# Substitutions in a minibinder against a Tubby C-terminal domain-containing protein

Target sequence: MEFGYFKKPVMKKTTKCIPVFNNEDIKIGLIQRFYKNKAERIFDHILDEFFVNVEVMDANSNTIVKATENISLKSMYRSSWIIDCKDKGRLVLEDRTKIKTNPMMKLIINNDIYYLKKDFADKRVRLEDSNQIIAEITYDKILPPATVSIEKKHSDLSVHLIACLYYIFMLRE

Starting binder, 73 residues: DDDDDDDEALKKIRFRMKVFANLDDIANQIIYDLGFDDGGGEDEAKEFLSQVDEMKPVLFLRILQDIHRLLNQ

Structure prediction before any mutation:
């Protein structure tokens, strides 16, 4: 079991770095939303949740996960992200939600498929491979300040990657 | 009886379409409001407009995504 937590941002549009901690309250990284430029930032405010990009850094402030929203004719039917991950290479995350109360995203790493999903009226978000739940993400309360907690089983997916996936999921929810 | 959620989705799409249709005017208003045309802000205004031009096809595609999502529930 591996554990990570970070404070849920009060303002969804914030670009402040948020520290990520382990179960011993040791900082293991930083996570932040970013905008490509000033126009994206301003128009995201006007259009409400239009651009979602997230990066995660390790304890030494080196970027190890960087997710950039991929908007193209090929991705016109569903939202997708290109994720550059230091230990896994280039990954694709796709929004595969069929019913808005049960959001779901699909992550592809080489030949391995993972699903990040939430059931109606359940605050837990689950990361699953083909057979089992490999991580659960939850939060302690609805009203701020709230803490997001990541509990991971033994898996080669890092807490940093899982935090990035959840941050995107949360911003898109 | 499912119209409350559909109404909000339609309002959002309609607003985004209005923004897209008036994007150049809105961008110029932002330049004026932020004072880019005052005191040597010409390069900043040019850069901002270039960024807005890069965003136009993305905004169009996102509106199409919103419409497709609405039609498929």
């Amino acid at each position: 079991m591996e554990f990570g937590y970070f404070k849920k941002p009060v303002m969804k549009k914030t670009t402040k770095c948020i520290p990520v901690f382990n179960n011993e309250d040791i900082k293991i990284g930083l996570i932040q939303r970013f905008y490509k430029n000033k126009a994206e930032r301003i128009f995201d405010h006007i259009l409400d949740e239009f651009f979602v990009n997230v990066e995660v850094m390790d304890a030494n402030s080196n970027t190890i996960v960087k997710a950039t929203e991929n908007i193209s004719l090929k991705s016109m039917y569903r939202s997708s992200w290109i994720i550059d991950c230091k230990d896994k290479g280039r990954l694709v995350l796709e929004d595969r939600t069929k019913i808005k109360t049960n959001p779901m995203m699909k992550l592809i790493i080489n030949n391995d498929i993972y699903y990040l999903k939430k059931d109606f009226a359940d605050k837990r978000v689950r990361l699953e491979d083909s057979n089992q739940i490999i991580a659960e993400i939850t939060y302690d309360k609805i009203l701020p300040p709230a803490t997001v907690s990541i509990e991971k089983k033994h898996s080669d997916l890092s807490v940093h990657l899982i935090a990035c996936l959840y941050y995107i999921f949360m911003l898109r929810e | 009886d499912d119209d409350d959620d559909d109404d909000e989705a339609l309002k959002k799409i309609r607003f985004r379409m209005k923004v897209f249709a008036n994007l150049d005017d809105i961008a110029n208003q932002i330049i004026y409001d932020l004072g880019f045309d005052d005191g040597g802000g010409e390069d900043e205004a040019k850069e901002f407009l270039s960024q807005v031009d890069e965003m136009k096809p993305v905004l169009f595609l996102r509106i199409l995504q919103d419409i497709h999502r609405l039609l498929n529930q």

The site on this Tubby C-terminal domain-containing protein was largely hydrophobic. Two binder helices covered the target's helical Ile42, Phe43, Ile46 and Leu47, its loop residues Phe51 and Ile71, and a second helical patch at Leu73, Met76 and Tyr77. The target's Lys38, Glu49, Glu69 and Arg172 added charge.

No binder here was made or tested; all structures and binding effects are predictions.

## R16N/R62H

With R16N/R62H, predicted affinity worsened relative to the starting design. The binder's Arg16 had hydrogen-bonded to the target backbone at Leu47 and Asp48, whereas Asn16 only packed against the surface. His62 made a hydrogen bond to the target's Glu69 where Arg62 had formed a salt bridge. Either loss could have mattered.

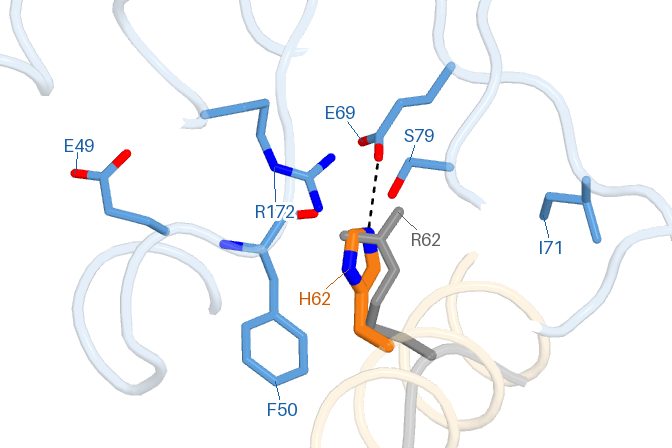
R62H near the target's Phe50 and Glu69, with the old side chain gray, the new one orange and target residues blue. Only one of the repeated predictions is pictured each time, with dashes for its possible hydrogen bonds; the text goes by what most predictions agree on, which may be fewer bonds.

## L34K/H68Y

The predicted effect of L34K/H68Y on binding was positive. The binder's Tyr68 kept histidine's packing against the target's Tyr77 and added a hydrogen bond to it. Lys34 rested on the target's Ile42, which leucine had only grazed, and the binder's Arg69 picked up the target's Arg78. Both longer side chains probably reached the surface more easily. The pair was carried forward as the best design so far.

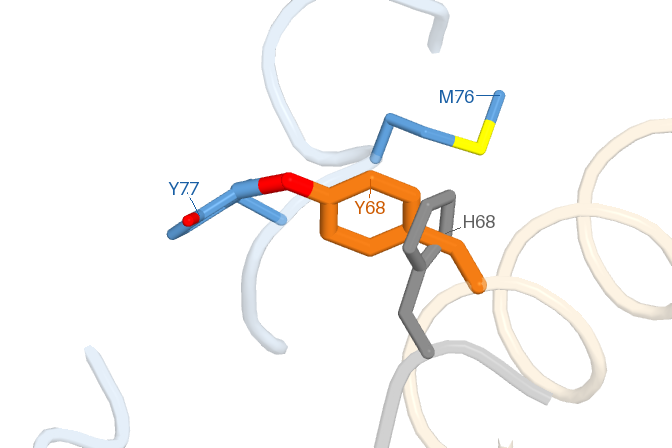
H68Y beside the target's Met76 and Tyr77.

## R62Q/R69H

Incorporating R62Q/R69H was predicted to reduce affinity sharply. Neutral Gln62 still lay against the target's Phe50 but lost the backbone hydrogen bond there and the salt bridge to Glu69. The binder's His69 traded arginine's contacts with the target's Arg78 and Ser79 for one hydrogen bond to the Tyr77 backbone.

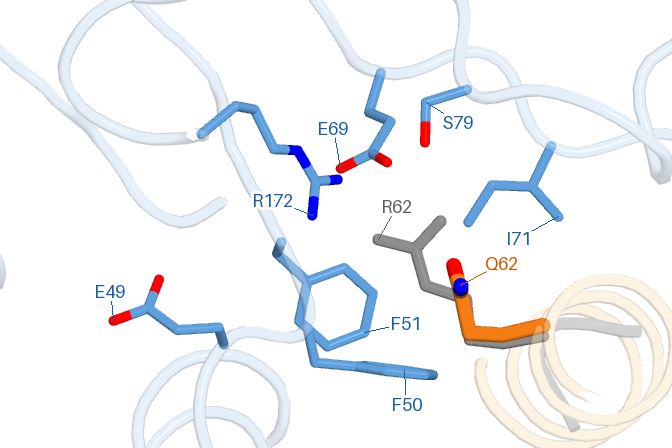
R62Q with the target's Phe50, Glu69 and neighboring residues.

## R16K/M55L/Q65R

Relative to the best design so far, R16K/M55L/Q65R seemed to favor complex formation in the model. Lys16 exchanged arginine's backbone hydrogen bonds for a salt bridge to the target's Glu49. Leu55 sat on the target's Ala39 and Phe43, where methionine had touched Glu40, Phe43 and Phe51. Arg65 stayed on the target's Met76, though it lost a backbone hydrogen bond to Ser75 and lay near the like-charged Arg172.

The binder's Arg62 also left the target's Phe50 and now bridged both Glu49 and Glu69. Better charge pairing is a plausible explanation, but no single substitution can take the credit. All three were kept, making this the best design so far.

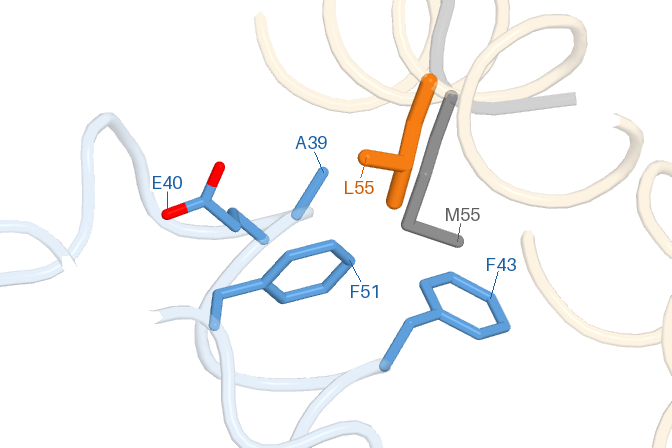
M55L among the target's Ala39, Glu40, Phe43 and Phe51.

## K16R/R62K

For K16R/R62K, predicted affinity fell. Arg16 returned to the target backbone at Leu47 and Asp48, while Lys62 paired with the target's Glu69 and hydrogen-bonded to the Phe50 backbone. The binder's net charge was unchanged, yet both salt bridges to the target's Glu49 were gone, suggesting that the placement of each charge mattered.

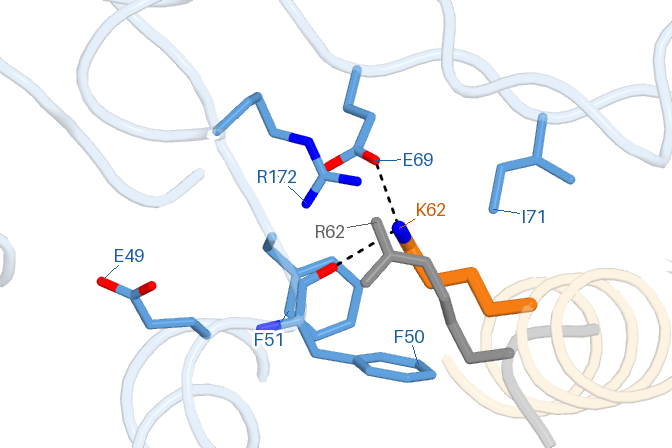
R62K with the target's Glu49, Phe50, Phe51 and Glu69.

## L59I/R62K/R69Q

The modelled effect of L59I/R62K/R69Q on binding was negative. Ile59 touched the target's Leu47 as leucine had, and the binder's position 69 was marginal to the interface before and after. The clearer change was at the target's Glu49, which Lys62 did not pair with and the unchanged Lys16 also released.

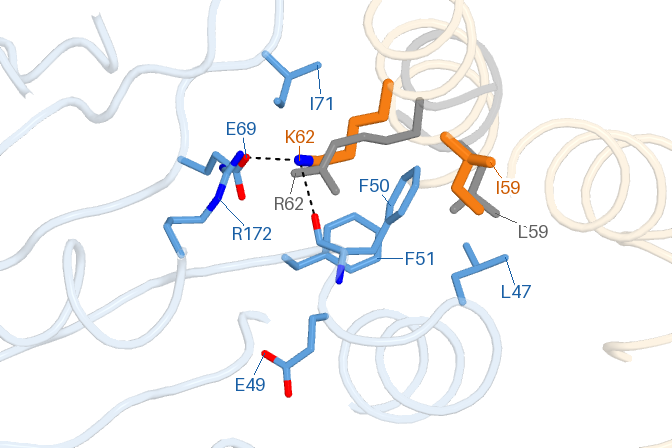
R62K and L59I near the target's Leu47, Glu49 and Glu69.

## V58I/R62K

Introducing V58I/R62K was expected to lower affinity substantially. The binder's Val58 had touched the target's Phe51 and Ile71, but the larger Ile58 met only Ile71. Lys62 again kept the target's Glu69 and gave up Glu49. Isoleucine may have fitted poorly, although the contacts do not explain the size of the drop.

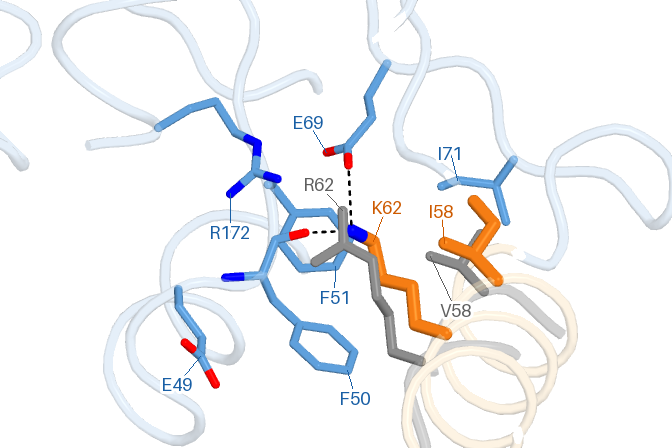
R62K and V58I near the target's Phe51, Glu69 and Ile71.

## F15H/K16R/R62K

Against the best design so far, F15H/K16R/R62K appeared to disfavor the predicted complex. The binder's Phe15 had covered the target's Ile46 and Leu47; the more polar His15 offered only a hydrogen bond to the Ile46 backbone. Arg16 and Lys62 again abandoned the target's Glu49. That pair had already fared worse without histidine, so histidine's own cost was unclear.

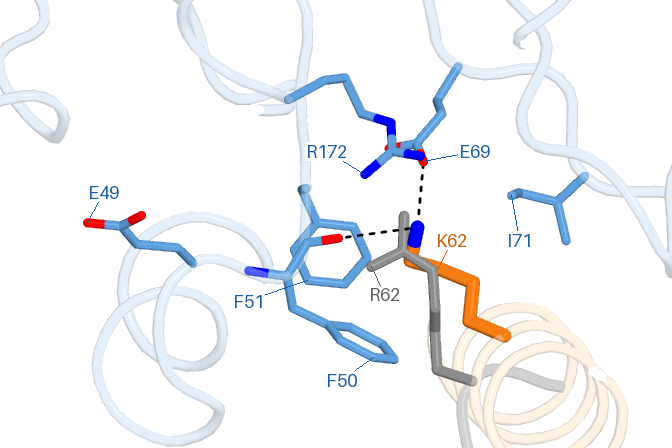
R62K beside the target's Glu49, Phe50 and Glu69.

## Q51L/L64V

With Q51L/L64V, computed affinity worsened greatly. The binder's Gln51 had hydrogen-bonded to the target backbone at Lys38 and Ala39, near the start of a helix, where backbone amides often need a partner. Leucine cannot provide one, and kept only the contact with the target's Asn37. Val64 still touched the target's Met76, though the binder's Tyr68 no longer did. The missing hydrogen bonds seem the likelier cause.

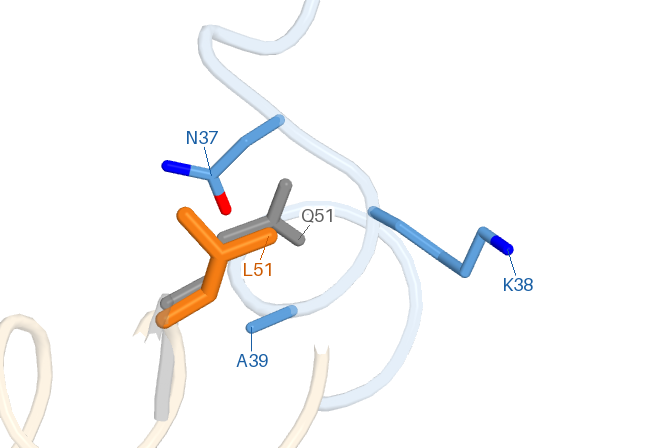
Q51L against the target's Asn37, Lys38 and Ala39.

## K16R/L59I

The effect of K16R/L59I on predicted binding was negative. Ile59 preserved the contact with the target's Leu47, while Arg16 swapped the Glu49 salt bridge for backbone hydrogen bonds. The binder's Gln51 also lost its bond to the target's Lys38. Since Arg62 was retained, this result hinted that lysine at position 16 was useful in its own right.

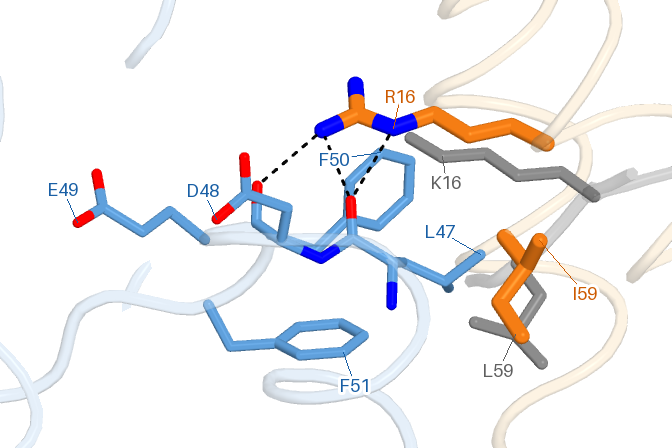
K16R and L59I near the target's Leu47, Asp48 and Glu49.

## K18S/R62K

Incorporating K18S/R62K reduced predicted affinity. The binder's position 18 made no lasting target contact as either lysine or serine, so this came closest to testing R62K alone. Lys62 paired with the target's Glu69 but not Glu49. Arginine's longer reach and broad guanidinium group probably let it serve both carboxylates.

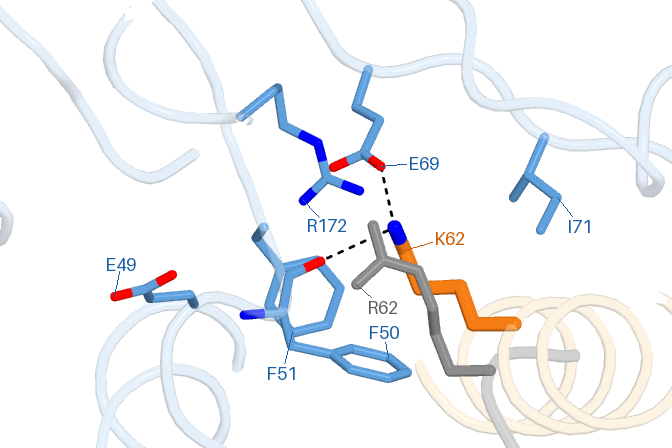
R62K with the target's Glu49, Phe51, Glu69 and Ile71.

## L23A/L61E

Compared with the best design so far, L23A/L61E seemed to strongly disfavor complex formation in the model. Ala23 still touched the target's Phe43, but with a much smaller side chain. The binder's Leu61 had spanned the target's Ile71, Ser72 and Leu73, whereas Glu61 met only Leu73 and brought a charge to a greasy patch. The binder's Lys16 also lost its salt bridge. Hydrophobic burial probably suffered at both substituted positions.

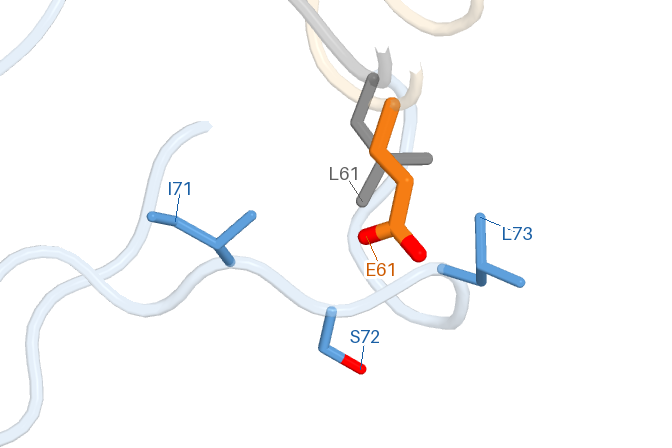
L61E by the target's Ile71, Ser72 and Leu73.

## I30V/L61N

For I30V/L61N, predicted affinity dropped steeply. Val30, one carbon smaller than isoleucine, kept the target's Ile42 but lost Phe43. The short, polar Asn61 merely brushed the target's Ile71, Leu73 and Met76. Even without a charge, it appeared a poor replacement for leucine's snug packing.

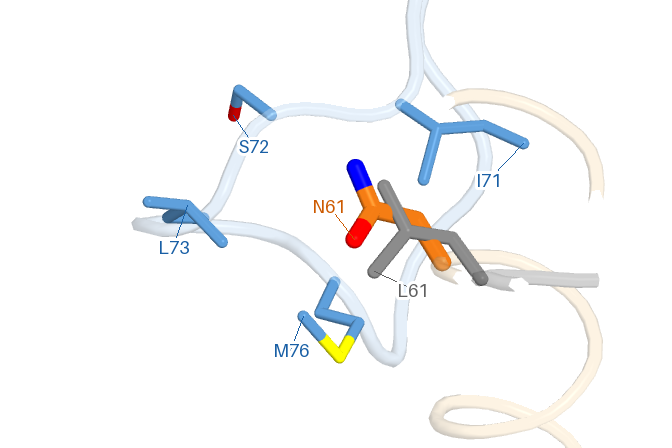
L61N near the target's Ile71, Ser72, Leu73 and Met76.

## E44W/F48R

The predicted effect of E44W/F48R on binding was strongly negative. No reliable binding pose emerged, so the new contacts are unknown. The binder's Glu44 had formed a salt bridge with the target's Lys38, and Phe48 had rested on Lys38, Ala39 and Ile42. Removing the acid and placing a positive charge near that lysine may have undermined this end of the interface.

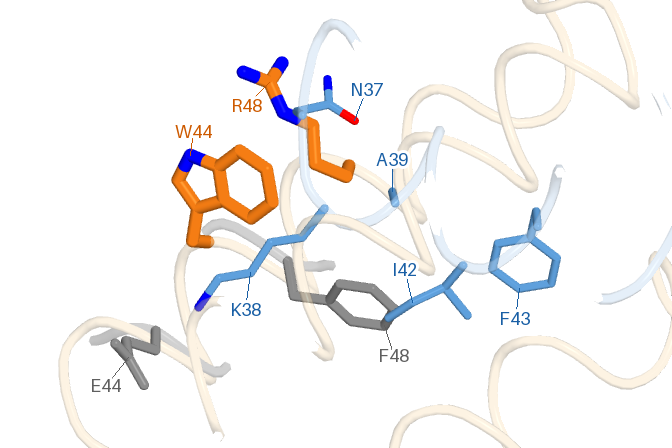
F48R and E44W, laid onto the earlier design's pose, near the target's Lys38, Ala39 and Ile42.

## F15H/I30V/R62K

Introducing F15H/I30V/R62K was expected to weaken binding. Three earlier losses recurred: His15 gave up packing on the target's Ile46 and Leu47, Val30 missed Phe43, and Lys62 missed Glu49. The decline was milder than with I30V/L61N, which points toward Asn61 as the larger problem in that design.

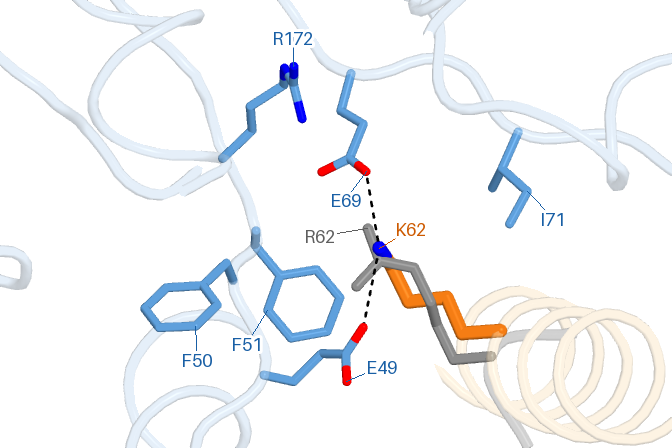
R62K amid the target's Glu49, Phe51, Glu69 and Ile71.

## F48W/L55I/Y68A

Relative to the best design so far, F48W/L55I/Y68A looked far less favorable for the modelled complex. Trp48 touched the same target residues as phenylalanine, and Ile55 added the target's Glu40 and Phe51 to leucine's contacts. Ala68 kept the target's Tyr77 but lost Met76, and the binder's Arg62 lost its salt bridge to Glu49. The missing tyrosine ring may have been costly, or the other replacements may have shifted the fit.

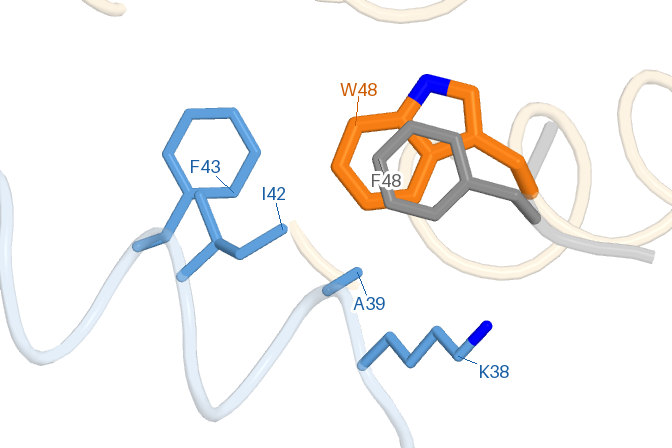
F48W against the target's Lys38, Ala39, Ile42 and Phe43.

## F48M/R62L

With F48M/R62L, predicted affinity was much worse. Met48 retained the target's Ala39 and Ile42 but not Lys38. Leu62 packed against the target's Glu49, Phe51 and Ile71 yet could form neither salt bridge. Hydrophobic contact apparently could not replace charge pairing, though the loss of the Phe48 ring may have contributed.

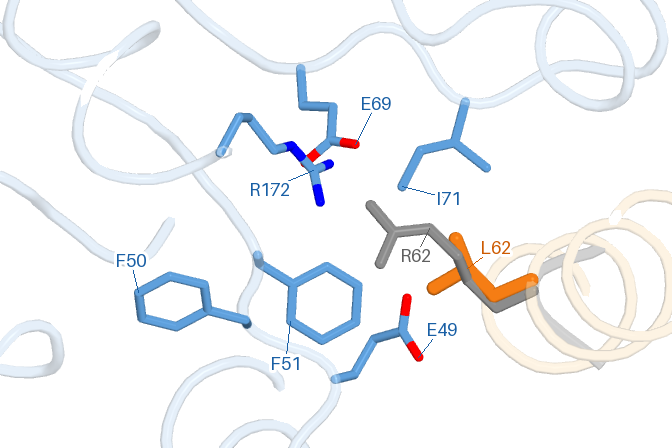
R62L among the target's Glu49, Phe51, Glu69 and Ile71.

## L61K/R65I

The computed effect of L61K/R65I on binding was markedly negative. Lys61 hydrogen-bonded to the target backbone at Asn70 and Ser72 and touched Leu73 and Met76, but left Ile71. Ile65 moved from the target's Met76 to Tyr77 and Arg78, and the binder's Lys16 lost its salt bridge. Neither the new hydrogen bonds nor removing a positive charge near the target's Arg172 evidently made up for these losses.

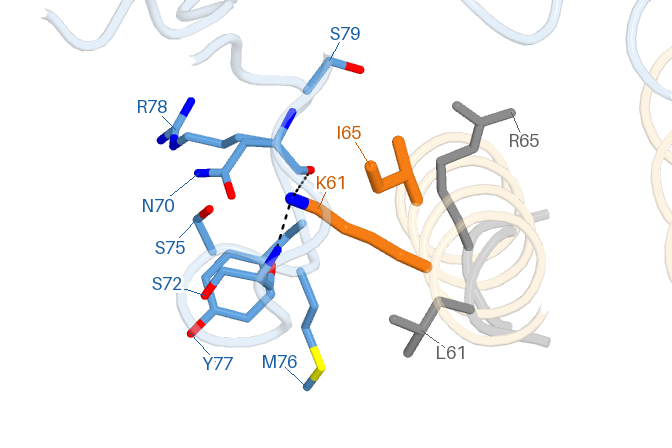
L61K and R65I along the target's Asn70, Ser72, Met76, Tyr77 and Arg78.

## The final design

The best design overall combined L34K/H68Y with R16K/M55L/Q65R. It was predicted to bind far better than the starting design, with a confidently modelled interface.

Final sequence: DDDDDDDEALKKIRFKMKVFANLDDIANQIIYDKGFDDGGGEDEAKEFLSQVDELKPVLFLRILRDIYRLLNQ

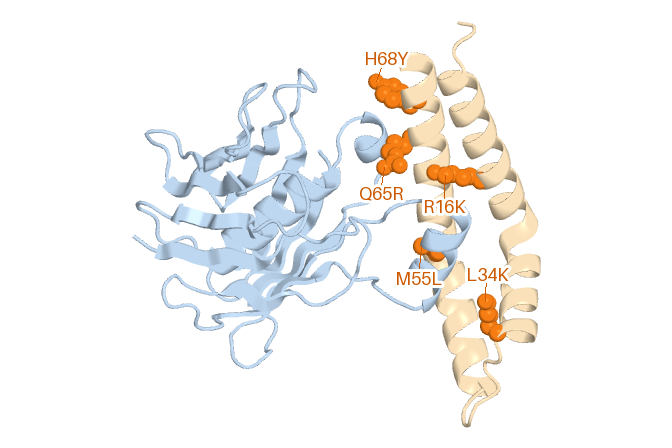
The final complex, with the target pale blue, the binder pale orange and side chains that differ from the start as orange spheres.

## What this target wants from a binder

The predictions favor a broad hydrophobic face. The binder's Phe15, Val19, Leu23, Ile26, Ile30, Leu55 and Leu59 covered the target's Ile42-to-Leu47 stretch. Val58 and Leu61 met the target's Phe51 and Ile71-to-Leu73 region, while Leu64, Arg65 and Tyr68 covered Met76, with the tyrosine also reaching Tyr77.

They also favor precisely placed polar groups: Lys16 for the target's Glu49, Arg62 for both Glu49 and Glu69, Gln51 for the backbone at Lys38 and Ala39, and Glu44 beside Phe48 for Lys38.

The models argue against polar or charged residues at binder position 61, smaller hydrophobic side chains at 23 and 30, and replacing Phe48, Gln51 or Arg62, even with lysine in the last case. Because substitutions always came in groups, each preference remains an inference from predicted outcomes.